The target, a transcriptional repressor from an unclassified Chloroflexota bacterium, or possibly one domain of it: MGQGQETPEDELRSAGLRVTEQRARVLEIIHSRGPHLGAEEIYAAAREDDADVSLATVYRTMRALRRAGLVELRFFGPDHTHEHYEATGGPEHYHFTCKRCGRVSEFETPVIERLREDLARRNRWDIRQAFFSLEGVCADCASGAEG

The starting antibody Fv: VH: QVQLQQSGPGLVKPSGTLSLTCAVSGASISSGAEWSWVRQSPGRGLEWIGGIFHSGNTFYSPSLKSRVTMSVDQPKNQFSLHLTSVTAADTAVYYCAREFYGGDYWGQGTLVTVSS VL: DIQLTQSPSSLSVSVGDRVTITCRASQAIDNLVAWYQQKPGKAPKLLLYALNRLASGVPSRFSGSGSGTDFTLTISSLQPEDFATYYCQHDDLLIFFGGGTKVEIK

Co-folded model of the target and the binder:
């Protein structure tokens, strides 16, 4: 949540969006509750303040924020079917899923960013998004959970 | 590449039900995006019908809400439109569509004619 | 309901011309305005979203501007492949389209 920098209301204005209580609240939830929120988690948090909000309205709000560039949609999980919403402006994050315990770990690497740049240049692609995830056995499960 | 392939009958009798299916390839329908139906006719121009999310949640145009139902079949990676009690005013080219990160994907369009 | 009125409904222009198409909303709206291009027999294609962001593969001669009730699509130097009908859209809780502007090559 804004550490004295920019409020959700200021972000909305800078993006050219009308400021509504719902838009500001959803954006605040995404900032304050960390990355990896699904739409239903955002809905549950929004209902803490407004019991009348609907899931459909949350989806439409997320669509508005995403089209304005304030949030990004990311995918993870064993079959890439889980979606998360994250505030725009963070570095690209990728996911490792442990097959033993189910823990999902987040990582960044300049190697993947260099790959995206090289492929875009060589193929003249406009690469808007990359999906990359790893599956395996985490260090905790590999070091002590053999059994 | 994401592709949307439409299927369904192009002729429907008055008072019947218009039913169309959009099959998605190159992406999972569980991506969290809204999957939409839009129609286009000479008298009404482009008209958004509604959208559905992989969870089954829907949001419909108020003017059509009483007659429209949409559904998702996750195992088949498809979504469908049903419009009941059709009249000649429902004759249009129907498109399925999906927004994706500063781009859009559209089905090929299906002309549906409502005629006896 | 928000009504989007496009003007002109059609125009005849030459290759190289600067083309301006307007979209007026019946009440003030935010910058969630998009523009679509449609050629005969084809689905609409997204050109611009969120007022002025170019969609993938769209050349920089297309630009968008506006605020409040008045929004504009500009093609800085018309190319032969730009002959089409153009639609504005506002995307909020409900989705509304303008009536379209047909751009014909003179």
């Amino acid at each position: 949540m804004g550490q004295g920098q920019e409020t959700p209301e200021d972000e909305l204005r800078s993006a050219g969006l009308r400021v509504t209580e719902q838009r500001a609240r959803v954006l605040e939830i995404i900032h304050s509750r960390g990355p990896h929120l699904g739409a239903e988690e955002i809905y549950a948090a929004a209902r803490e303040d407004d019991a009348d909000v609907s899931l459909a309205t949350v989806y439409r709000t997320m669509r508005a924020l995403r089209r304005a560039g304030l949030v990004e949609l990311r995918f993870f999980g064993p079959d890439h079917t889980h979606e998360h919403y994250e505030a725009t402006g963070g570095p690209e994050h990728y996911h490792f899923t442990c097959k033993r315990c189910g823990r999902v770990s987040e990582f960044e690497t300049p190697v993947i960013e260099r790959l995206r740049e090289d492929l875009a240049r060589r193929n003249r692609w406009d690469i808007r998004q990359a999906f990359f995830s790893l599956e395996g056995v985490c260090a905790d499960c590999a070091s002590g959970a053999e059994g | 590449q994401v592709q949307l392939q439409q299927s369904g009958p192009g002729l429907v009798k008055p008072s019947g039900t218009l039913s169309l299916t959009c099959a998605v390839s190159g992406a999972s329908i569980s991506s969290g995006a809204e999957w939409s139906w839009v129609r286009q006719s000479p008298g009404r121009g482009l008209e958004w019908i509604g959208g559905i999310f992989h969870s089954g949640n829907t949001f419909y145009s108020p003017s059509l809400k009483s007659r429209v139902t949409m559904s998702v079949d996750q195992p088949k990676n498809q979504f469908s439109l049903h419009l009941t009690s059709v009249t000649a005013a429902d004759t249009a080219v129907y498109y399925c569509a999906r927004e994706f990160y500063g781009g859009d994907y559209w089905g090929q369009g299906t002309l549906v004619t409502v005629s006896s | 309901d928000i009504q989007l009125t496009q003007s002109p409904s059609s125009l005849s222009v030459s290759v190289g011309d600067r083309v301006t198409i307007t979209c007026r909303a019946s009440q003030a709206i935010d910058n969630l305005v998009a523009w679509y291009q449609q050629k005969p027999g084809k689905a609409p294609k997204l050109l611009l979203y969120a007022l002025n962001r170019l969609a993938s593969g769209v050349p920089s001669r297309f630009s968008g501007s506006g605020s409040g009730t008045d929004f504009t699509l500009t093609i800085s130097s018309l190319q032969p492949e730009d002959f089409a009908t153009y639609y504005c859209q506002h995307d909020d809780l409900l989705i509304f389209f303008g009536g379209g502007t047909k751009v014909e090559i003179k």

The site centred on a helical stretch of the target carrying Tyr59, Arg60, Arg63 and Arg67, flanked by strand residues around Leu73 and by a loop from Gly16 to Arg18. VH Glu34 and Glu99 and VL Asp30, Asp91 and Asp92 faced the site's arginines, while VH Phe53 lay against Tyr59. Numbering is sequential along each chain, and binder residues are labelled VH or VL. All structures and binding effects here were computed, not measured.

VH Phe53Arg made no clear difference to predicted binding. The arginine kept the phenylalanine's contact with target Tyr59 and reached Glu83, but VH Glu34 lost its salt bridge to Arg60, perhaps offsetting the gain. The parent sequence stayed as it was.

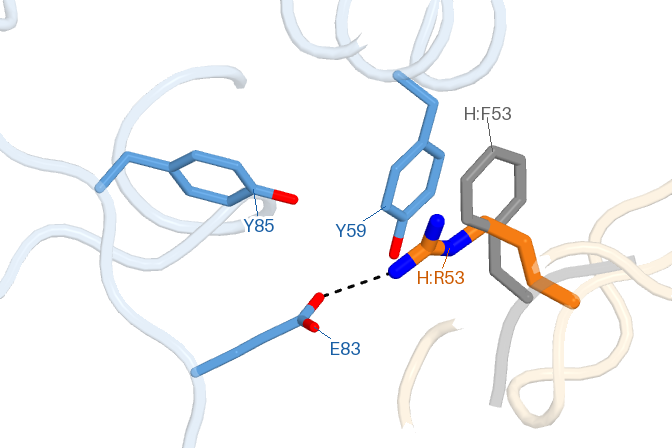
VH Phe53Arg beside target Tyr59, Glu83 and Tyr85, with the old side chain gray, the new one orange and target residues blue. Dashes in these pictures mark polar contacts in a single prediction; the text counts only contacts that most of the models share.

VH Thr58Val + VL Leu32Lys + VL Asp91Ser was predicted to be unfavorable and was dropped. The mutant could not be placed reliably on the target. VL Leu32 had rested against Leu17 and Ala64, and VL Asp91 had paired with Arg60, Arg63 and Arg67, so adding a positive charge and removing a negative one probably suited this basic surface poorly.

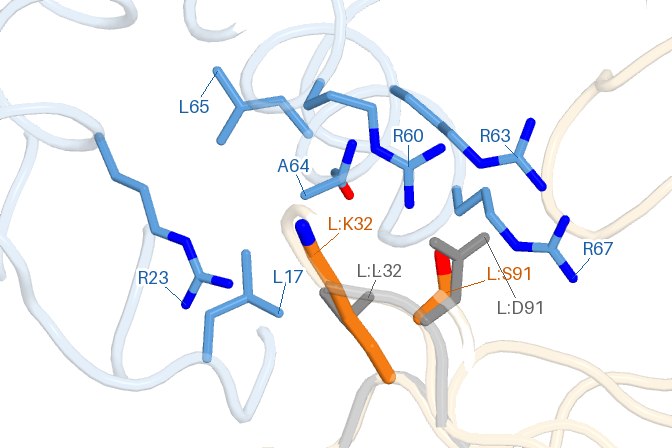
VL Leu32Lys and Asp91Ser laid onto the parent's pose, near target Leu17, Arg60, Arg63, Ala64 and Arg67.

For predicted binding, VH Ala33Phe + VH Phe100Met + VL Leu93Asp was beneficial, and this became the parent sequence. Neither VH position had touched the target consistently. Now, in a shifted pose, VH Phe33 lay against Leu73 and Phe75, and the VH Met100 backbone hydrogen-bonded to Arg66. VL Asp93 added a salt bridge to the leucine's contact with Arg60, as VH Glu34 and VL Asp91 lost theirs. Both the hydrophobic cover and the new acid made chemical sense, but their contributions could not be separated.

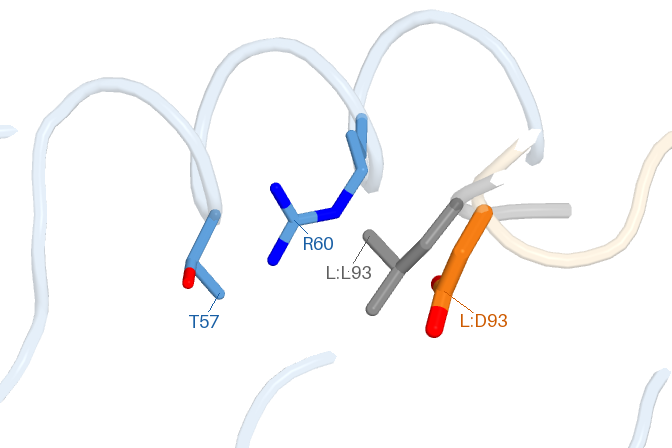
VL Leu93Asp beside target Thr57 and Arg60.

With VL Leu94Pro, the modelled hold on the target tightened, and the replacement was kept. The leucine had only grazed Arg63, and the proline made no lasting contact, but the VL Asp91 backbone gained a hydrogen bond to Arg63. Proline restricts the backbone and may have steadied CDR-L3 in a shape that presented its acids well.

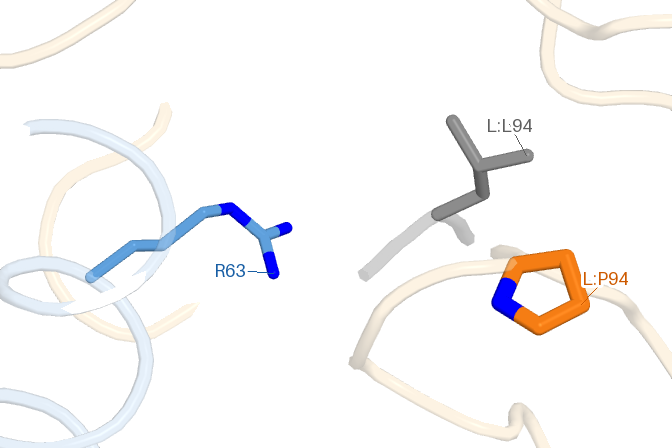
VL Leu94Pro near target Arg63.

VH Phe53Tyr + VH Tyr101Val improved predicted binding and was carried forward. VH Tyr53 remained against Tyr59, while the smaller VH Val101 touched Arg67 as well as Arg66. VH Glu34 recovered its bridge to Arg60 and the VH Gly32 backbone bonded to Glu83, though other hydrogen bonds were lost. The valine may have fitted better against the arginines' aliphatic stems, but neither replacement was tested alone.

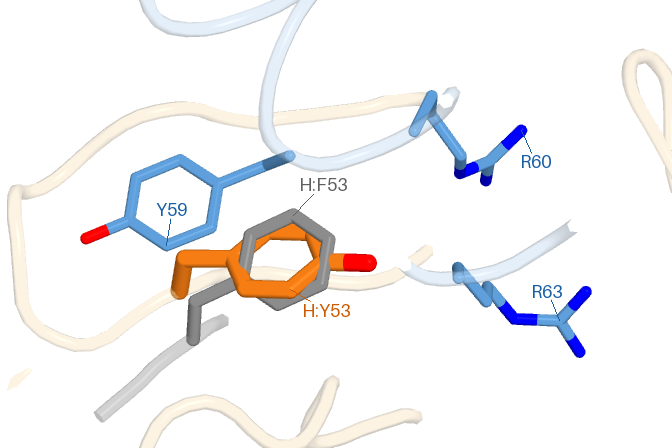
VH Phe53Tyr with target Tyr59, Arg60 and Arg63.

VH Gly32Ala + VL Asp91Gly was unfavorable in the prediction and was discarded. The alanine preserved the backbone bond to Glu83 and added packing there. The glycine gave up the salt bridges to Arg63 and Arg67, which seemed the likelier cost.

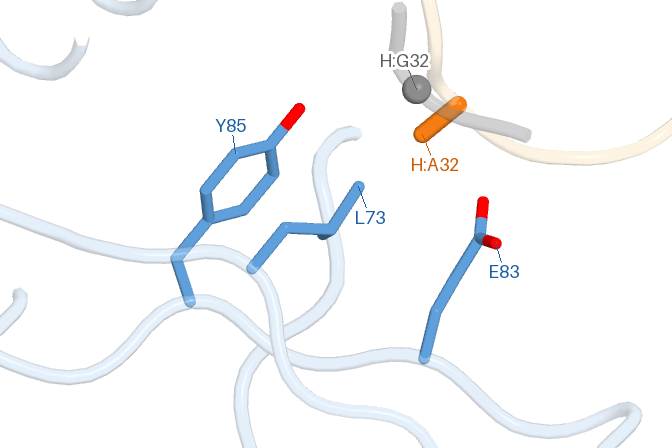
VH Gly32Ala among target Leu73, Glu83 and Tyr85.

VH His54Lys was inconsequential for predicted binding and was not kept. A hydrogen bond to Tyr59 gave way to packing on that ring and a salt bridge to Glu83. As with VH Arg53, reaching this glutamate brought no net benefit.

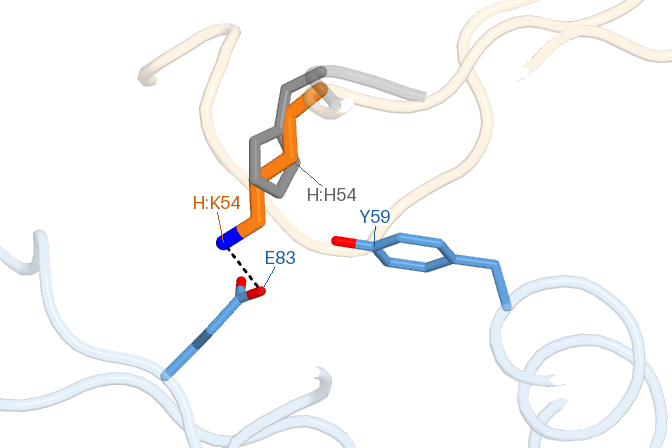
VH His54Lys with target Tyr59 and Glu83.

With VH Tyr53Ile + VL Asn31Tyr, the predicted hold loosened sharply, and the parent sequence stood. No dependable pose emerged. A branched isoleucine may have covered Tyr59 poorly, or a tyrosine may have crowded the loop where VL Asn31 had bonded backbone to backbone with Gly16.

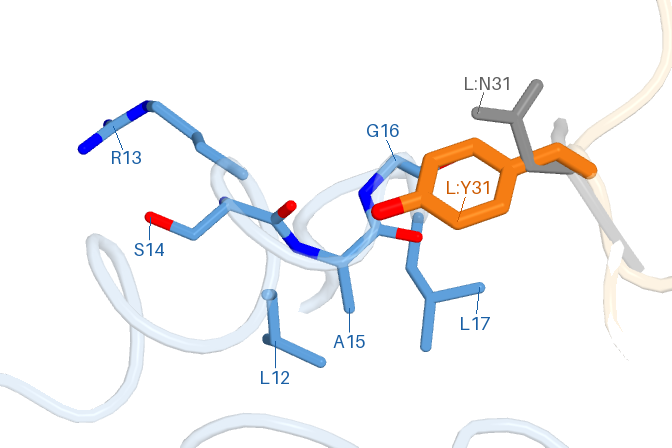
VL Asn31Tyr laid onto the parent's pose, beside target residues Leu12 to Leu17.

VH Ser30Lys + VH Glu99Leu + VL Asp30Gly weakened predicted binding and was set aside. The lysine touched Thr81, where the serine had only brushed Glu83. The leucine forfeited salt bridges to Arg66 and Arg67, and the glycine lost contacts with Leu17, Arg18 and Arg23. Stripping acids from an arginine-rich interface was a plausible cause.

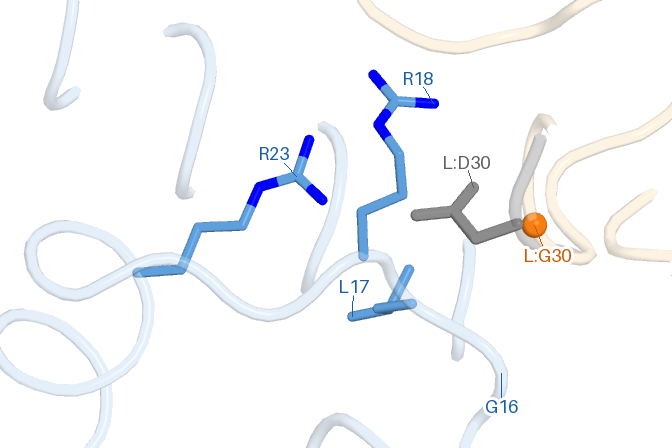
VL Asp30Gly with target Gly16, Leu17, Arg18 and Arg23.

VH Ser30Gln + VH Phe33Gly + VH Tyr53Trp was predicted to be strongly unfavorable and was dropped. The glutamine hardly met the target, and the tryptophan still lay on Tyr59. The conspicuous loss was the VH Phe33 ring against Arg66, Leu73 and Phe75, although the tryptophan's bulk could also have contributed.

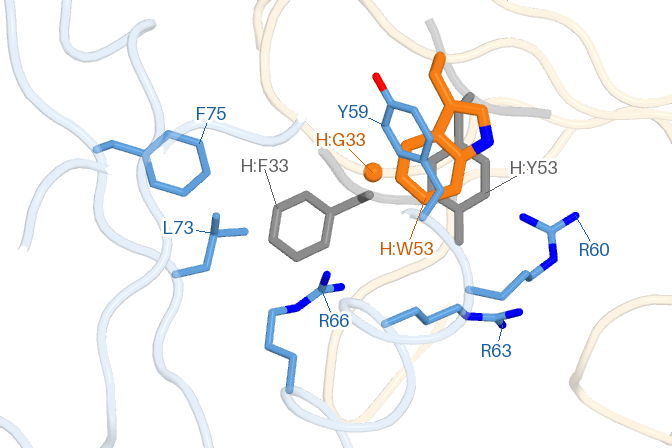
VH Tyr53Trp and Phe33Gly with target Tyr59, Arg60, Arg63, Arg66, Leu73 and Phe75.

For predicted binding, VH Phe33Tyr + VH Glu34Gln + VH Phe59Lys was harmful, leaving the parent sequence in place. The tyrosine still covered Leu73 and Phe75, but the neutral glutamine could not sustain the salt bridges to Arg60 and Arg63. The lysine lost the phenylalanine's packing on Ala56 and Arg60 and added positive charge near a basic surface. Either of those latter changes could explain the decline.

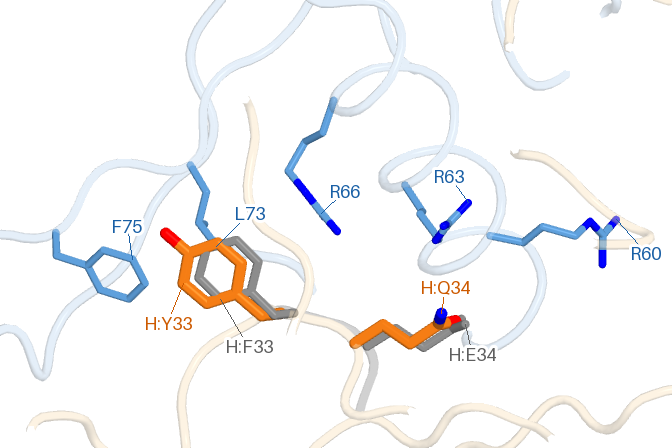
VH Phe33Tyr and Glu34Gln with target Arg60, Arg63, Arg66, Leu73 and Phe75.

With VL Asn31His + VL Asp93Tyr, the modelled hold was essentially unchanged, and neither was adopted. The histidine kept the backbone bond to Gly16, so asparagine was not required for it. The tyrosine traded the Arg60 salt bridge for packing on Arg60 and Arg63, suggesting that a ring could stand in for an acid here.

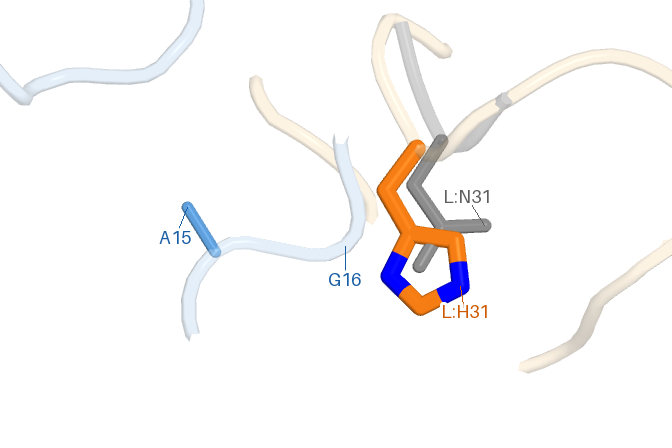
VL Asn31His beside target Ala15 and Gly16.

VL Asn31Gly + VL Asp91Tyr made predicted binding much worse and was discarded. With no credible pose, the new contacts could not be read. The tyrosine removed the charge that had paired with Arg63 and Arg67, and the glycine may have loosened the backbone facing Gly16.

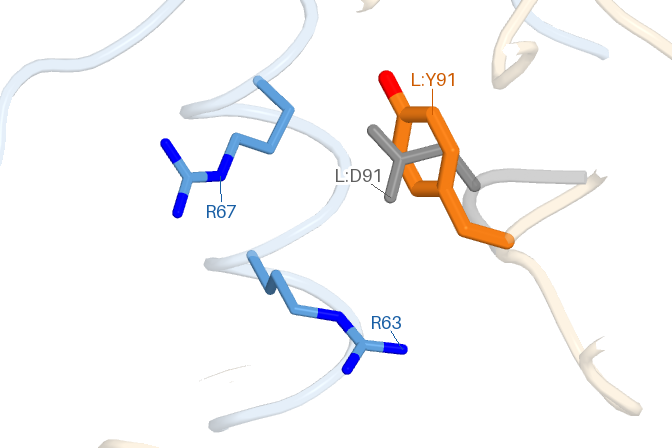
VL Asp91Tyr with target Arg63 and Arg67.

VH Gly32Ala + VH Phe33Leu + VL Asp30Gly had no clear predicted effect and was not kept. The alanine touched Glu83, the leucine retained packing on Leu73 alone, and the glycine again lost its loop contacts, while the VL Asp93 backbone picked up Arg18. This tolerance suggested that the earlier declines involving VH Ala32 and VL Gly30 owed more to their companions, probably VL Asp91Gly and VH Glu99Leu.

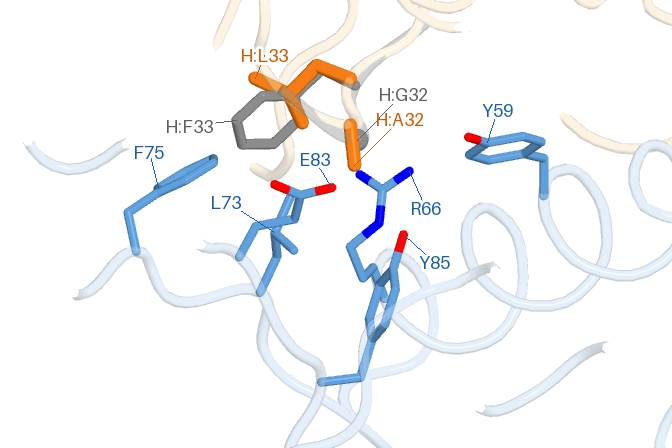
VH Gly32Ala and Phe33Leu with target Tyr59, Arg66, Leu73, Phe75, Glu83 and Tyr85.

For predicted binding, VL Arg53Gln + VL Asp91Asn was very harmful, and it was dropped. VL Arg53 had only skimmed Ala68 and Gly69, and the glutamine lost even that. The asparagine, similar to aspartate in shape, touched Arg67 but could not form salt bridges to it or Arg63, pointing to charge as the important property.

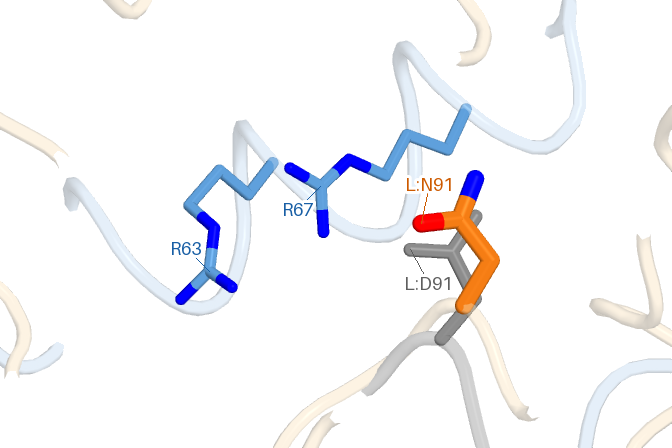
VL Asp91Asn with target Arg63 and Arg67.

The best design carried VH Ala33Phe + VH Phe53Tyr + VH Phe100Met + VH Tyr101Val + VL Leu93Asp + VL Leu94Pro. It was predicted to bind far better than the start, with moderate confidence in the modelled interface.

Its sequence: VH: QVQLQQSGPGLVKPSGTLSLTCAVSGASISSGFEWSWVRQSPGRGLEWIGGIYHSGNTFYSPSLKSRVTMSVDQPKNQFSLHLTSVTAADTAVYYCAREMVGGDYWGQGTLVTVSS VL: DIQLTQSPSSLSVSVGDRVTITCRASQAIDNLVAWYQQKPGKAPKLLLYALNRLASGVPSRFSGSGSGTDFTLTISSLQPEDFATYYCQHDDDPIFFGGGTKVEIK

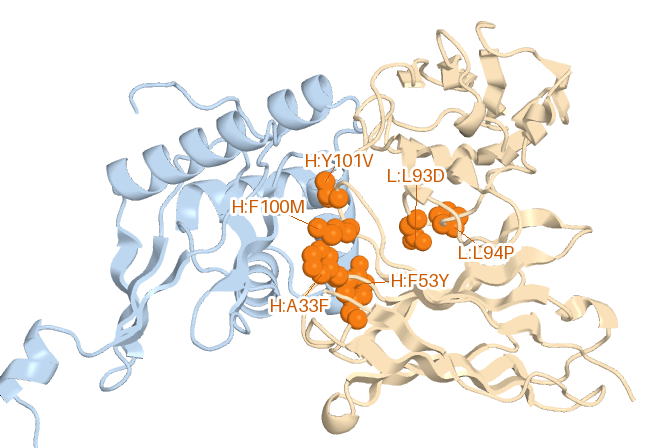
The final complex, with the target pale blue, the binder pale orange and side chains that differ from the start as orange spheres.

The predictions favored acids facing the target's Arg60, Arg63, Arg66 and Arg67, above all VL Asp91, along with VH Glu34 and Glu99. Every mutant lacking one of these fared worse, though always with other replacements present. Around that core they favored a hydrophobic side chain at VH 33 against Leu73, tyrosine at VH 53 against Tyr59 together with valine at VH 101, and proline at VL 94. Nonpolar VH Phe59 and VL Leu32 were retained, while VL Asp30 and Asp93 appeared replaceable. Positive charges reaching Glu83 gained nothing. The changes to avoid, by these predictions, were neutralizing the central acids, putting lysine at VH 59 or VL 32, and removing the side chain at VH 33.